# Designing a minibinder against Protein C10

A phenylalanine, the second of two in a row, sits among the helical residues of one site on Protein C10 from Chironomini midges. That protein was the target for a 63-residue minibinder.

Target sequence: MSHSINLETTRSILIDILKAITLPENSKRINDAKSASGKETIKFFQNVFPIVMEIQMQVVTKYGFAGREGLVLYEQLVREFENTDQEIARLREQIRQNYLPPMSSGSSPDILI

Starting binder: MAEYKLTKKDRRMLELIVKEYREHRKEGIEEVVVEVGGDVERFPTAFLELLADDIEDFLRKNQ

Structure prediction before any mutation:
């Protein structure tokens, strides 16, 4: 059986994942994990990433992507859309920001002497 | 609103994690065991390689 999704369904799944992340019970789990990691990037990743993956698996199961194998297939399909659709890329980045540490971005104000 | 700057140590550790995940594929290992919240989960190595891609992109953007 081939699994495929269209652009509209992909966008809906990503929005549902972001909504699920913001549910109070999930947001608390994520914030508690972030707090337990302190300032260590590795612990931040190790503590938060599994929680986000569990949430994603729960959401994509509703769309027919069951279990760990379903999540891998979903990720492979979404990556193709991410490469060609700016909105999907932006939504995927928002999800990644939950388990990758926040970063200083933008310009240095002045580093020349 | 606090911003966090990636340390040299943290960057090196993320690079090592990426290297480890990619080596699973080279060794033909199909699944690894990961601890999740006190439980043990089995993750496909193909999934960990997708995560390694995300980490590499992150490191590239934050040099």
């Amino acid at each position: 059986m081939s699994h495929s999704i269209n652009l509209e369904t992909t966008r809906s799944i990503l929005i549902d994942i972001l909504k699920a992340i913001t549910l109070p019970e999930n947001s608390k789990r994520i914030n508690d994990a972030k707090s337990a990691s302190g300032k260590e990037t590795i612990k931040f990743f190790q503590n938060v990433f599994p929680i986000v993956m569990e949430i994603q698996m729960q959401v994509v199961t509703k769309y027919g992507f069951a279990g760990r194998e379903g999540l891998v297939l979903y990720e492979q399909l979404v990556r193709e859309f991410e490469n060609t659709d700016q909105e999907i890329a932006r939504l995927r980045e928002q999800i990644r920001q939950n388990y990758l540490p926040p970063m200083s971005s933008g310009s240095s104000p002045d580093i020349l002497i | 609103m606090a911003e966090y700057k990636l340390t040299k140590k943290d960057r090196r550790m993320l690079e090592l994690i990426v290297k480890e995940y990619r080596e699973h594929r080279k060794e033909g290992i199909e699944e690894v065991v990961v601890e999740v919240g006190g439980d043990v989960e089995r993750f496909p190595t193909a999934f960990l390689e997708l995560l390694a891609d995300d980490i590499e992109d992150f490191l590239r953007k934050n040099q």

Every structure and binding effect here was computed, and none was measured. A script chose the mutations, applying each set to the running best. The starting binder had no reliably predicted position on the target.

## Trial 1: E3Q and R42K

Neither loop residue E3 nor R42, on the binder's second strand, had a known partner. Following E3Q and R42K, the target was predicted to be bound about as well as before. Q3 made no lasting contact, while K42's backbone hydrogen-bonded to target R68. The starting design stayed.

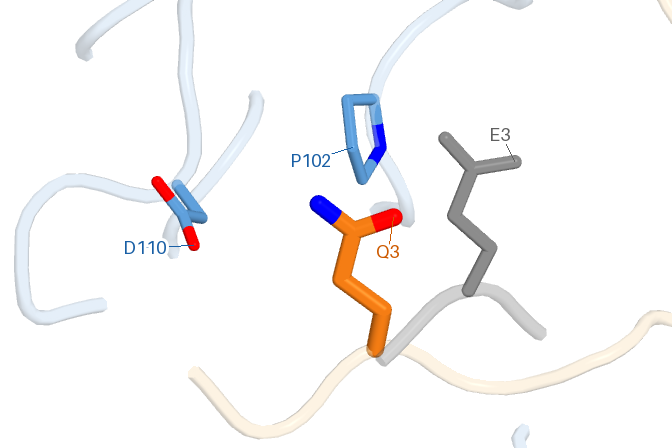
E3Q near target P102 and D110, with the old side chain gray, the new one orange and target residues blue. Each close-up shows one of several predicted models, with close polar atoms joined by dashes; the text counts only contacts that most of the models share.

## Trial 2: Y4H and Y21F

Y4 in the opening loop and Y21 in the first helix had no established contacts. The predicted outcome of replacing both was essentially no change. The binder's placement remained uncertain, and the pair was dropped.

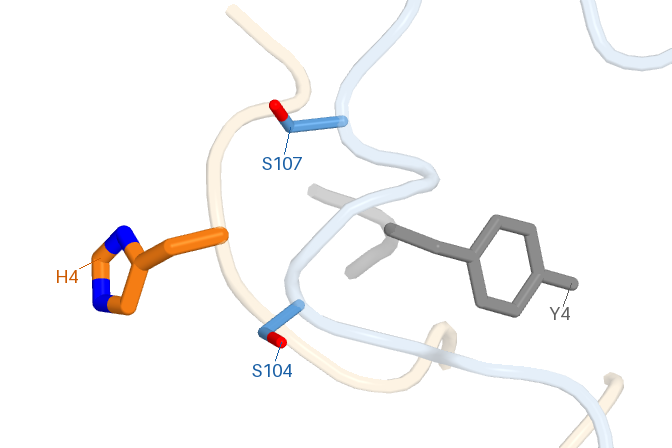
Y4H near target S104 and S107.

## Trial 3: V36I

This mutation enlarged a first-strand valine with no known partner. The V36I variant was expected to bind about as well as the running best. The extra carbon brought no dependable pose and was not kept.

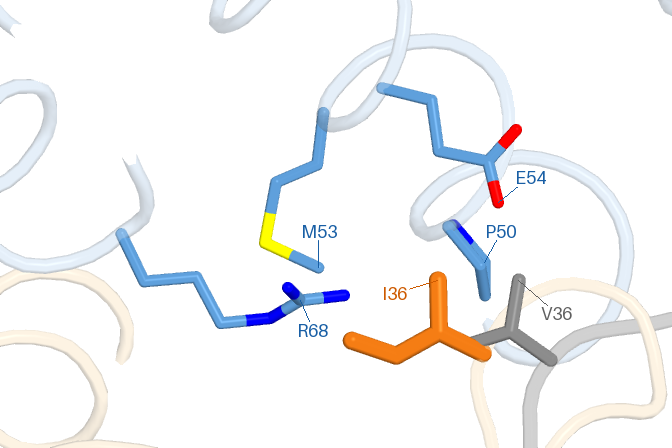
V36I with target P50, M53, E54 and R68.

## Trial 4: R42E and L50M

R42E reversed a strand charge and L50M made a second-helix side chain more flexible, both at positions without established contacts. The modelled hold was neither clearly tighter nor looser. Docking stayed uncertain, and both were discarded.

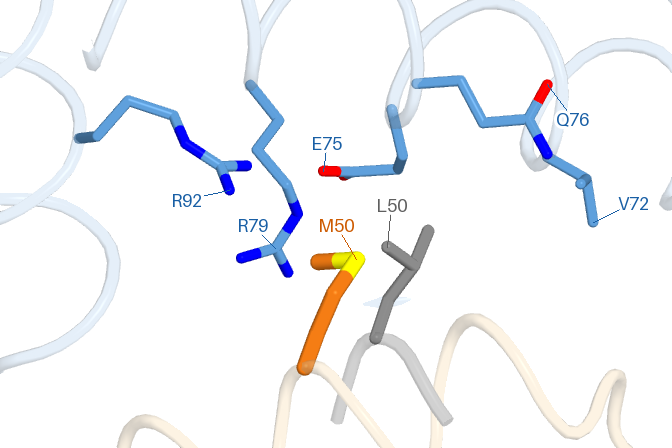
L50M with target V72, E75, Q76 and R79.

## Trial 5: Y4E

An acid replaced the loop tyrosine, whose partners were still unknown. Between the running best and Y4E, the predictions favored neither. E4 only grazed target S104, and the tyrosine stayed.

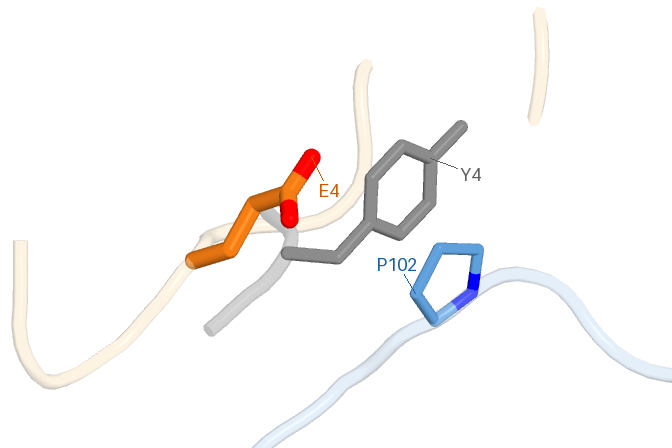
Y4E near target P102.

## Trial 6: L6R and F47Y

L6R charged the opening loop and F47Y added a hydroxyl on the second helix. Neither original residue had a defined contact. Engineered into the running best, they roughly preserved predicted binding. No trustworthy pose emerged, and neither was retained.

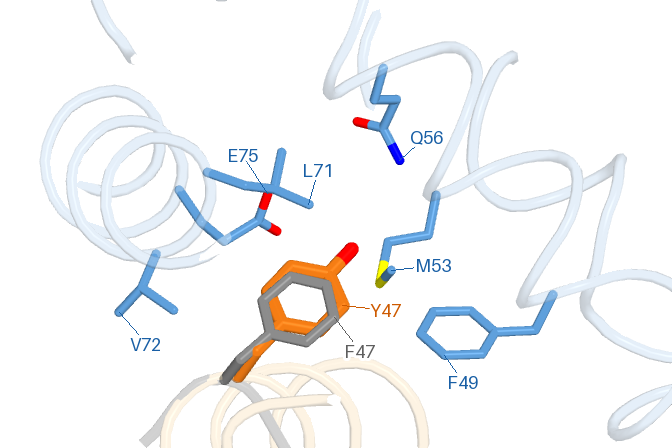
F47Y with target F49, M53, L71 and V72.

## Trial 7: D10N and Y21F

These mutations removed a charge and a hydroxyl from first-helix residues with no assigned partners. Afterward, the target was expected to be bound much as before. The binder still lacked a settled position, so the starting design remained.

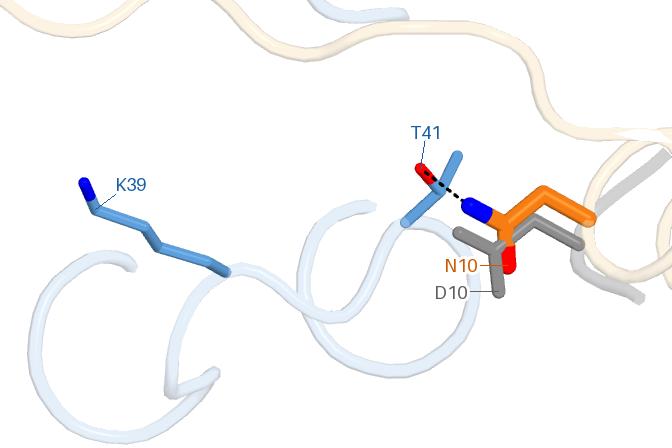
D10N with target K39 and T41.

## Trial 8: M13F and L50I

M13 in the first helix and L50 in the second had no established contacts. The predicted outcome of M13F with L50I was a large improvement, making this the running best.

The binder now had a credible pose. F13 lay against target I42, and I50 nestled among target F49, M53, L71, V72 and E75. A ring and a compact, branched side chain plausibly suited these largely greasy surfaces, though neither mutation was tested alone.

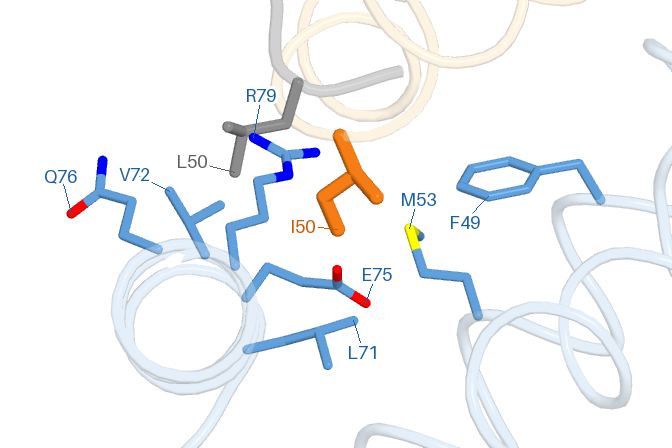
L50I with target F49, M53, L71, V72 and E75.

## Trial 9: F43S

Binder F43, on the second strand, rested against target F45 and Q46. The F43S variant was expected to bind far less tightly than the running best and was rejected. The pose became unreliable again, probably because a small, polar serine could not cover the surface the ring had buried.

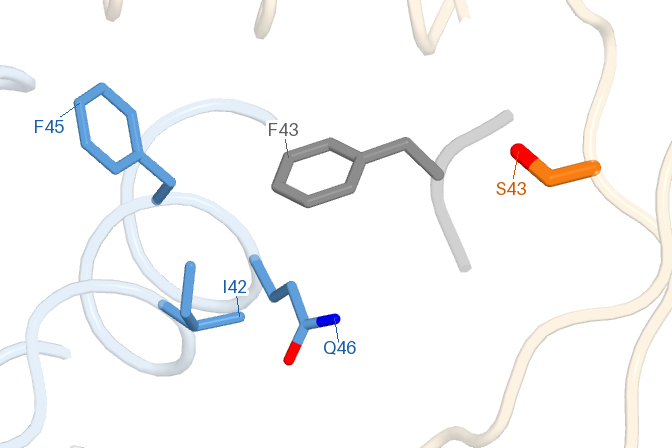
F43S overlaid near target I42, F45 and Q46.

## Trial 10: Y4S and F43T

Binder Y4 lay among target G38 to E40, F44 and P101 to M103. It hydrogen-bonded to target S37 and the backbones of K34, G38 and P102. Binder F43 covered target F45 and Q46.

With Y4S and F43T, the modelled hold was far looser. The pose was lost and the pair discarded. Removing F43's ring had already been enough to do this, so Y4S's share was unclear.

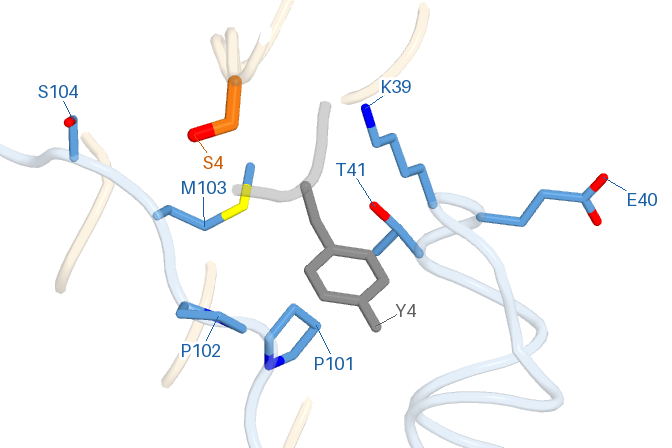
Y4S overlaid near target K39, E40 and P101 to M103.

## Trial 11: F47Q and I55L

On the second helix, F47 touched target F49, P50 and M53, while I55 touched target F45. Of the running best and this variant, the better predicted binder was the variant, which took over.

Q47 kept target F49 and P50 but not M53, and L55 still met target F45. The contacts did not explain the gain. Leucine's stronger preference for helices may have helped, but the two effects were not separated.

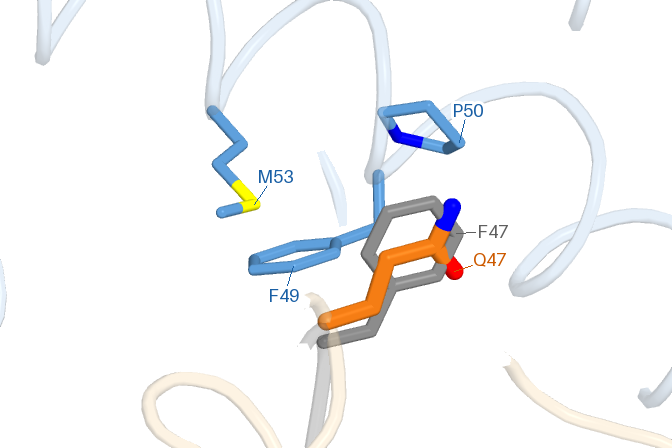
F47Q with target F49, P50 and M53.

## Trial 12: A2V

A2, near the binder's tip, brushed target P102. Engineered into the running best, A2V left predicted binding about the same. V2 only skimmed target K39 and P102, probably too lightly to matter, and binder F58 lost target T41. Alanine stayed.

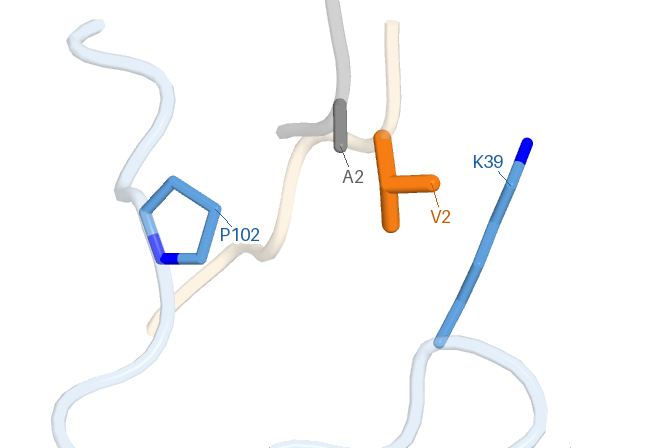
A2V with target K39 and P102.

## Trial 13: Y4L and E41L

Binder Y4 sat between the target's loops, hydrogen-bonding to S37, G38 and P102. Binder E41, on the second strand, touched target I42 and hydrogen-bonded to Q46. Following both leucine substitutions, the target was predicted to be bound worse, and they were dropped.

L4 retained only target K39, F44 and P101, L41 kept only I42, and binder L51 left target F45. The hydrogen bonds vanished at both mutated positions, so either could have caused the loss.

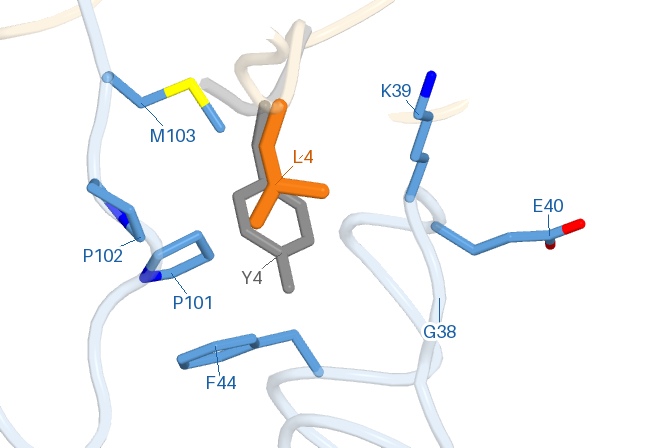
Y4L with target G38 to E40, F44 and P101 to M103.

## Trial 14: F58R

Late in the second helix, F58 packed against target T41, F45, P101 and M103. The computed outcome of F58R was a large loss, so phenylalanine stayed.

R58 instead formed a salt bridge with target E93 and touched L100, as did binder D54. Binder Y4 lost its S37 hydrogen bond and its packing on target E40 and P102. The new charge pair apparently could not repay abandoning a hydrophobic patch and disturbing the loop.

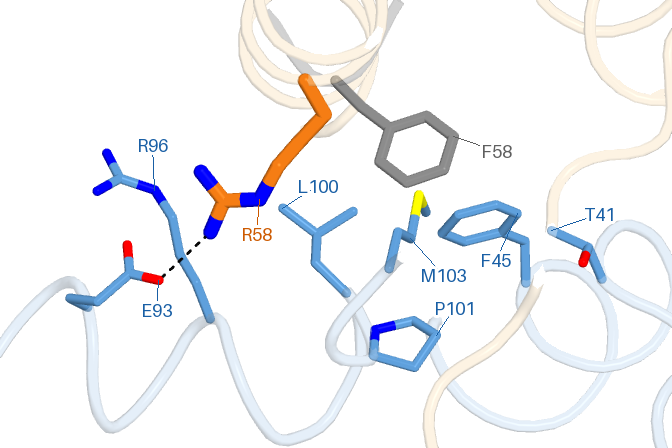
F58R with target T41, F45, E93, L100, P101 and M103.

## Trial 15: Y4H and K5R

Binder Y4 held its place between the target's loops, and neighboring K5 made a backbone hydrogen bond to target T41. The Y4H and K5R variant was expected to bind less tightly and was set aside.

H4 kept much of the packing and bonded to the backbones of target K39, P102 and S104, but lost the bonds to S37 and G38. R5 merely grazed target T41, M103 and S104. Histidine's shorter reach or the missing T41 bond could have been responsible.

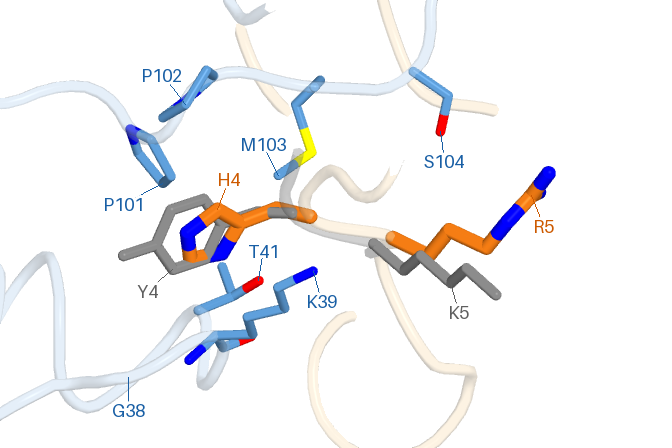
Y4H and K5R with target G38, K39, T41 and P101 to S104.

## Trial 16: L51M

L51, on the second helix, met target F45, F49 and Y99. With methionine there, the modelled hold was looser, so leucine remained. M51 kept both phenylalanines but lost Y99, suggesting that a branched side chain filled this aromatic corner better.

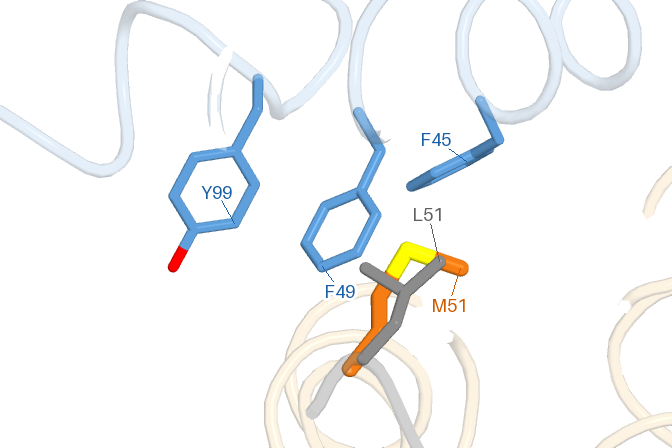
L51M with target F45, F49 and Y99.

## Trial 17: E41D and D53E

Binder E41 touched target I42 and hydrogen-bonded to Q46, while D53 on the second helix barely reached target R79. Between the running best and this variant, neither was the clearly better predicted binder.

The shorter D41 kept Q46 but lost I42, and the longer E53 formed a salt bridge with R79. The effects may have cancelled, or both been small. Neither mutation was kept.

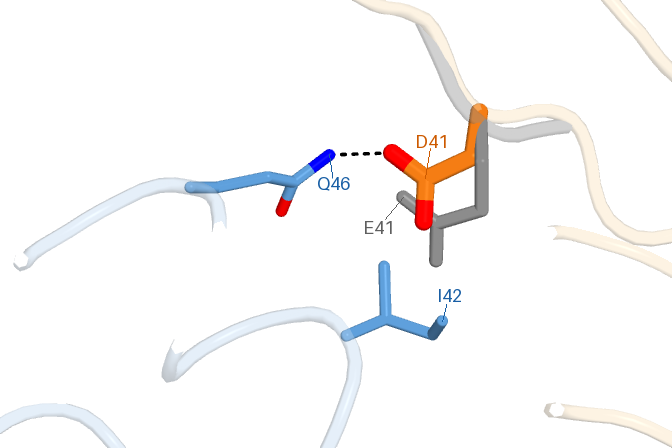
E41D with target I42 and Q46.

## Trial 18: I17W

I17, in the first helix, had no consistent contact with the target. Engineered into the running best, I17W tightened predicted binding and was kept.

W17 reached target I42 and Q46, probably because its broad ring spanned a gap isoleucine could not. Binder F13 regained target I42, and binder E41 formed a salt bridge with target K43. In exchange, binder L51 lost target F45 and binder F58 lost T41.

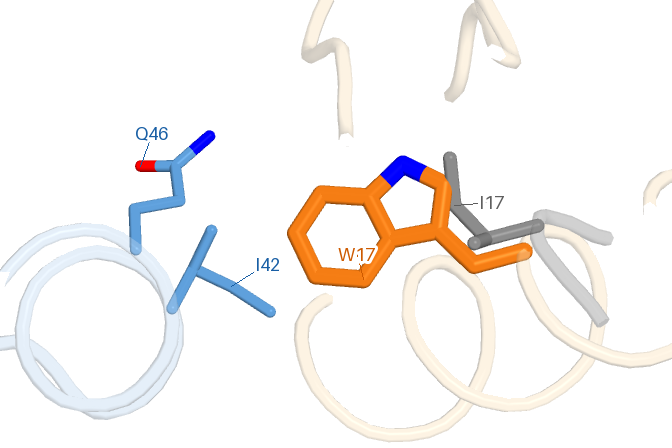
I17W with target I42 and Q46.

## What the target wants

The best design carried M13F, I17W, F47Q, L50I and I55L. It had a confidently modelled interface and was predicted to bind far better than the start.

Final binder: MAEYKLTKKDRRFLELWVKEYREHRKEGIEEVVVEVGGDVERFPTAQLEILADDLEDFLRKNQ

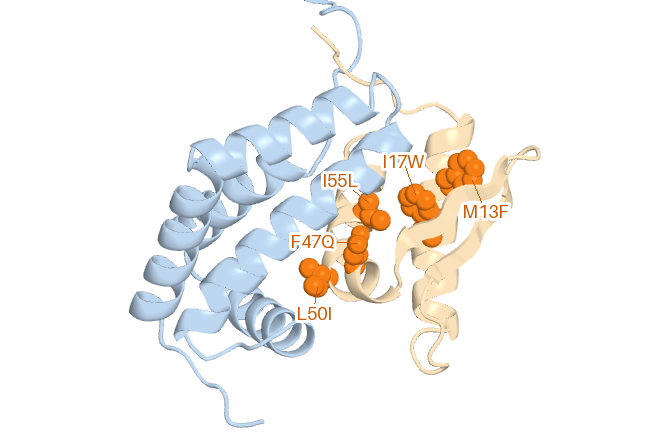
The final complex, with the target pale blue, the binder pale orange and mutated side chains as orange spheres.

The predictions favored hydrophobic coverage of the target's helices. Binder F43, L55 and F58 surrounded target F45, while F13, L14 and W17 covered target I42. Branched I50 suited the patch around target F49, M53, L71 and V72, and L51 reached target Y99. Position 47 did not need a ring.

Polar contacts completed the modelled interface. Binder Y4 combined ring packing with hydrogen bonds to target S37 and P102, and K5's backbone bonded to target T41. Binder acids E41, D53 and D54 paired with target K43, R79 and R96, respectively.

The predictions argued against small polar residues at binder position 43, arginine at 58 and methionine at 51. They also favored keeping Y4, though every loss there, once the binder had a pose, involved a second mutation. New salt bridges did not guarantee a predicted gain, least of all at the expense of aromatic packing.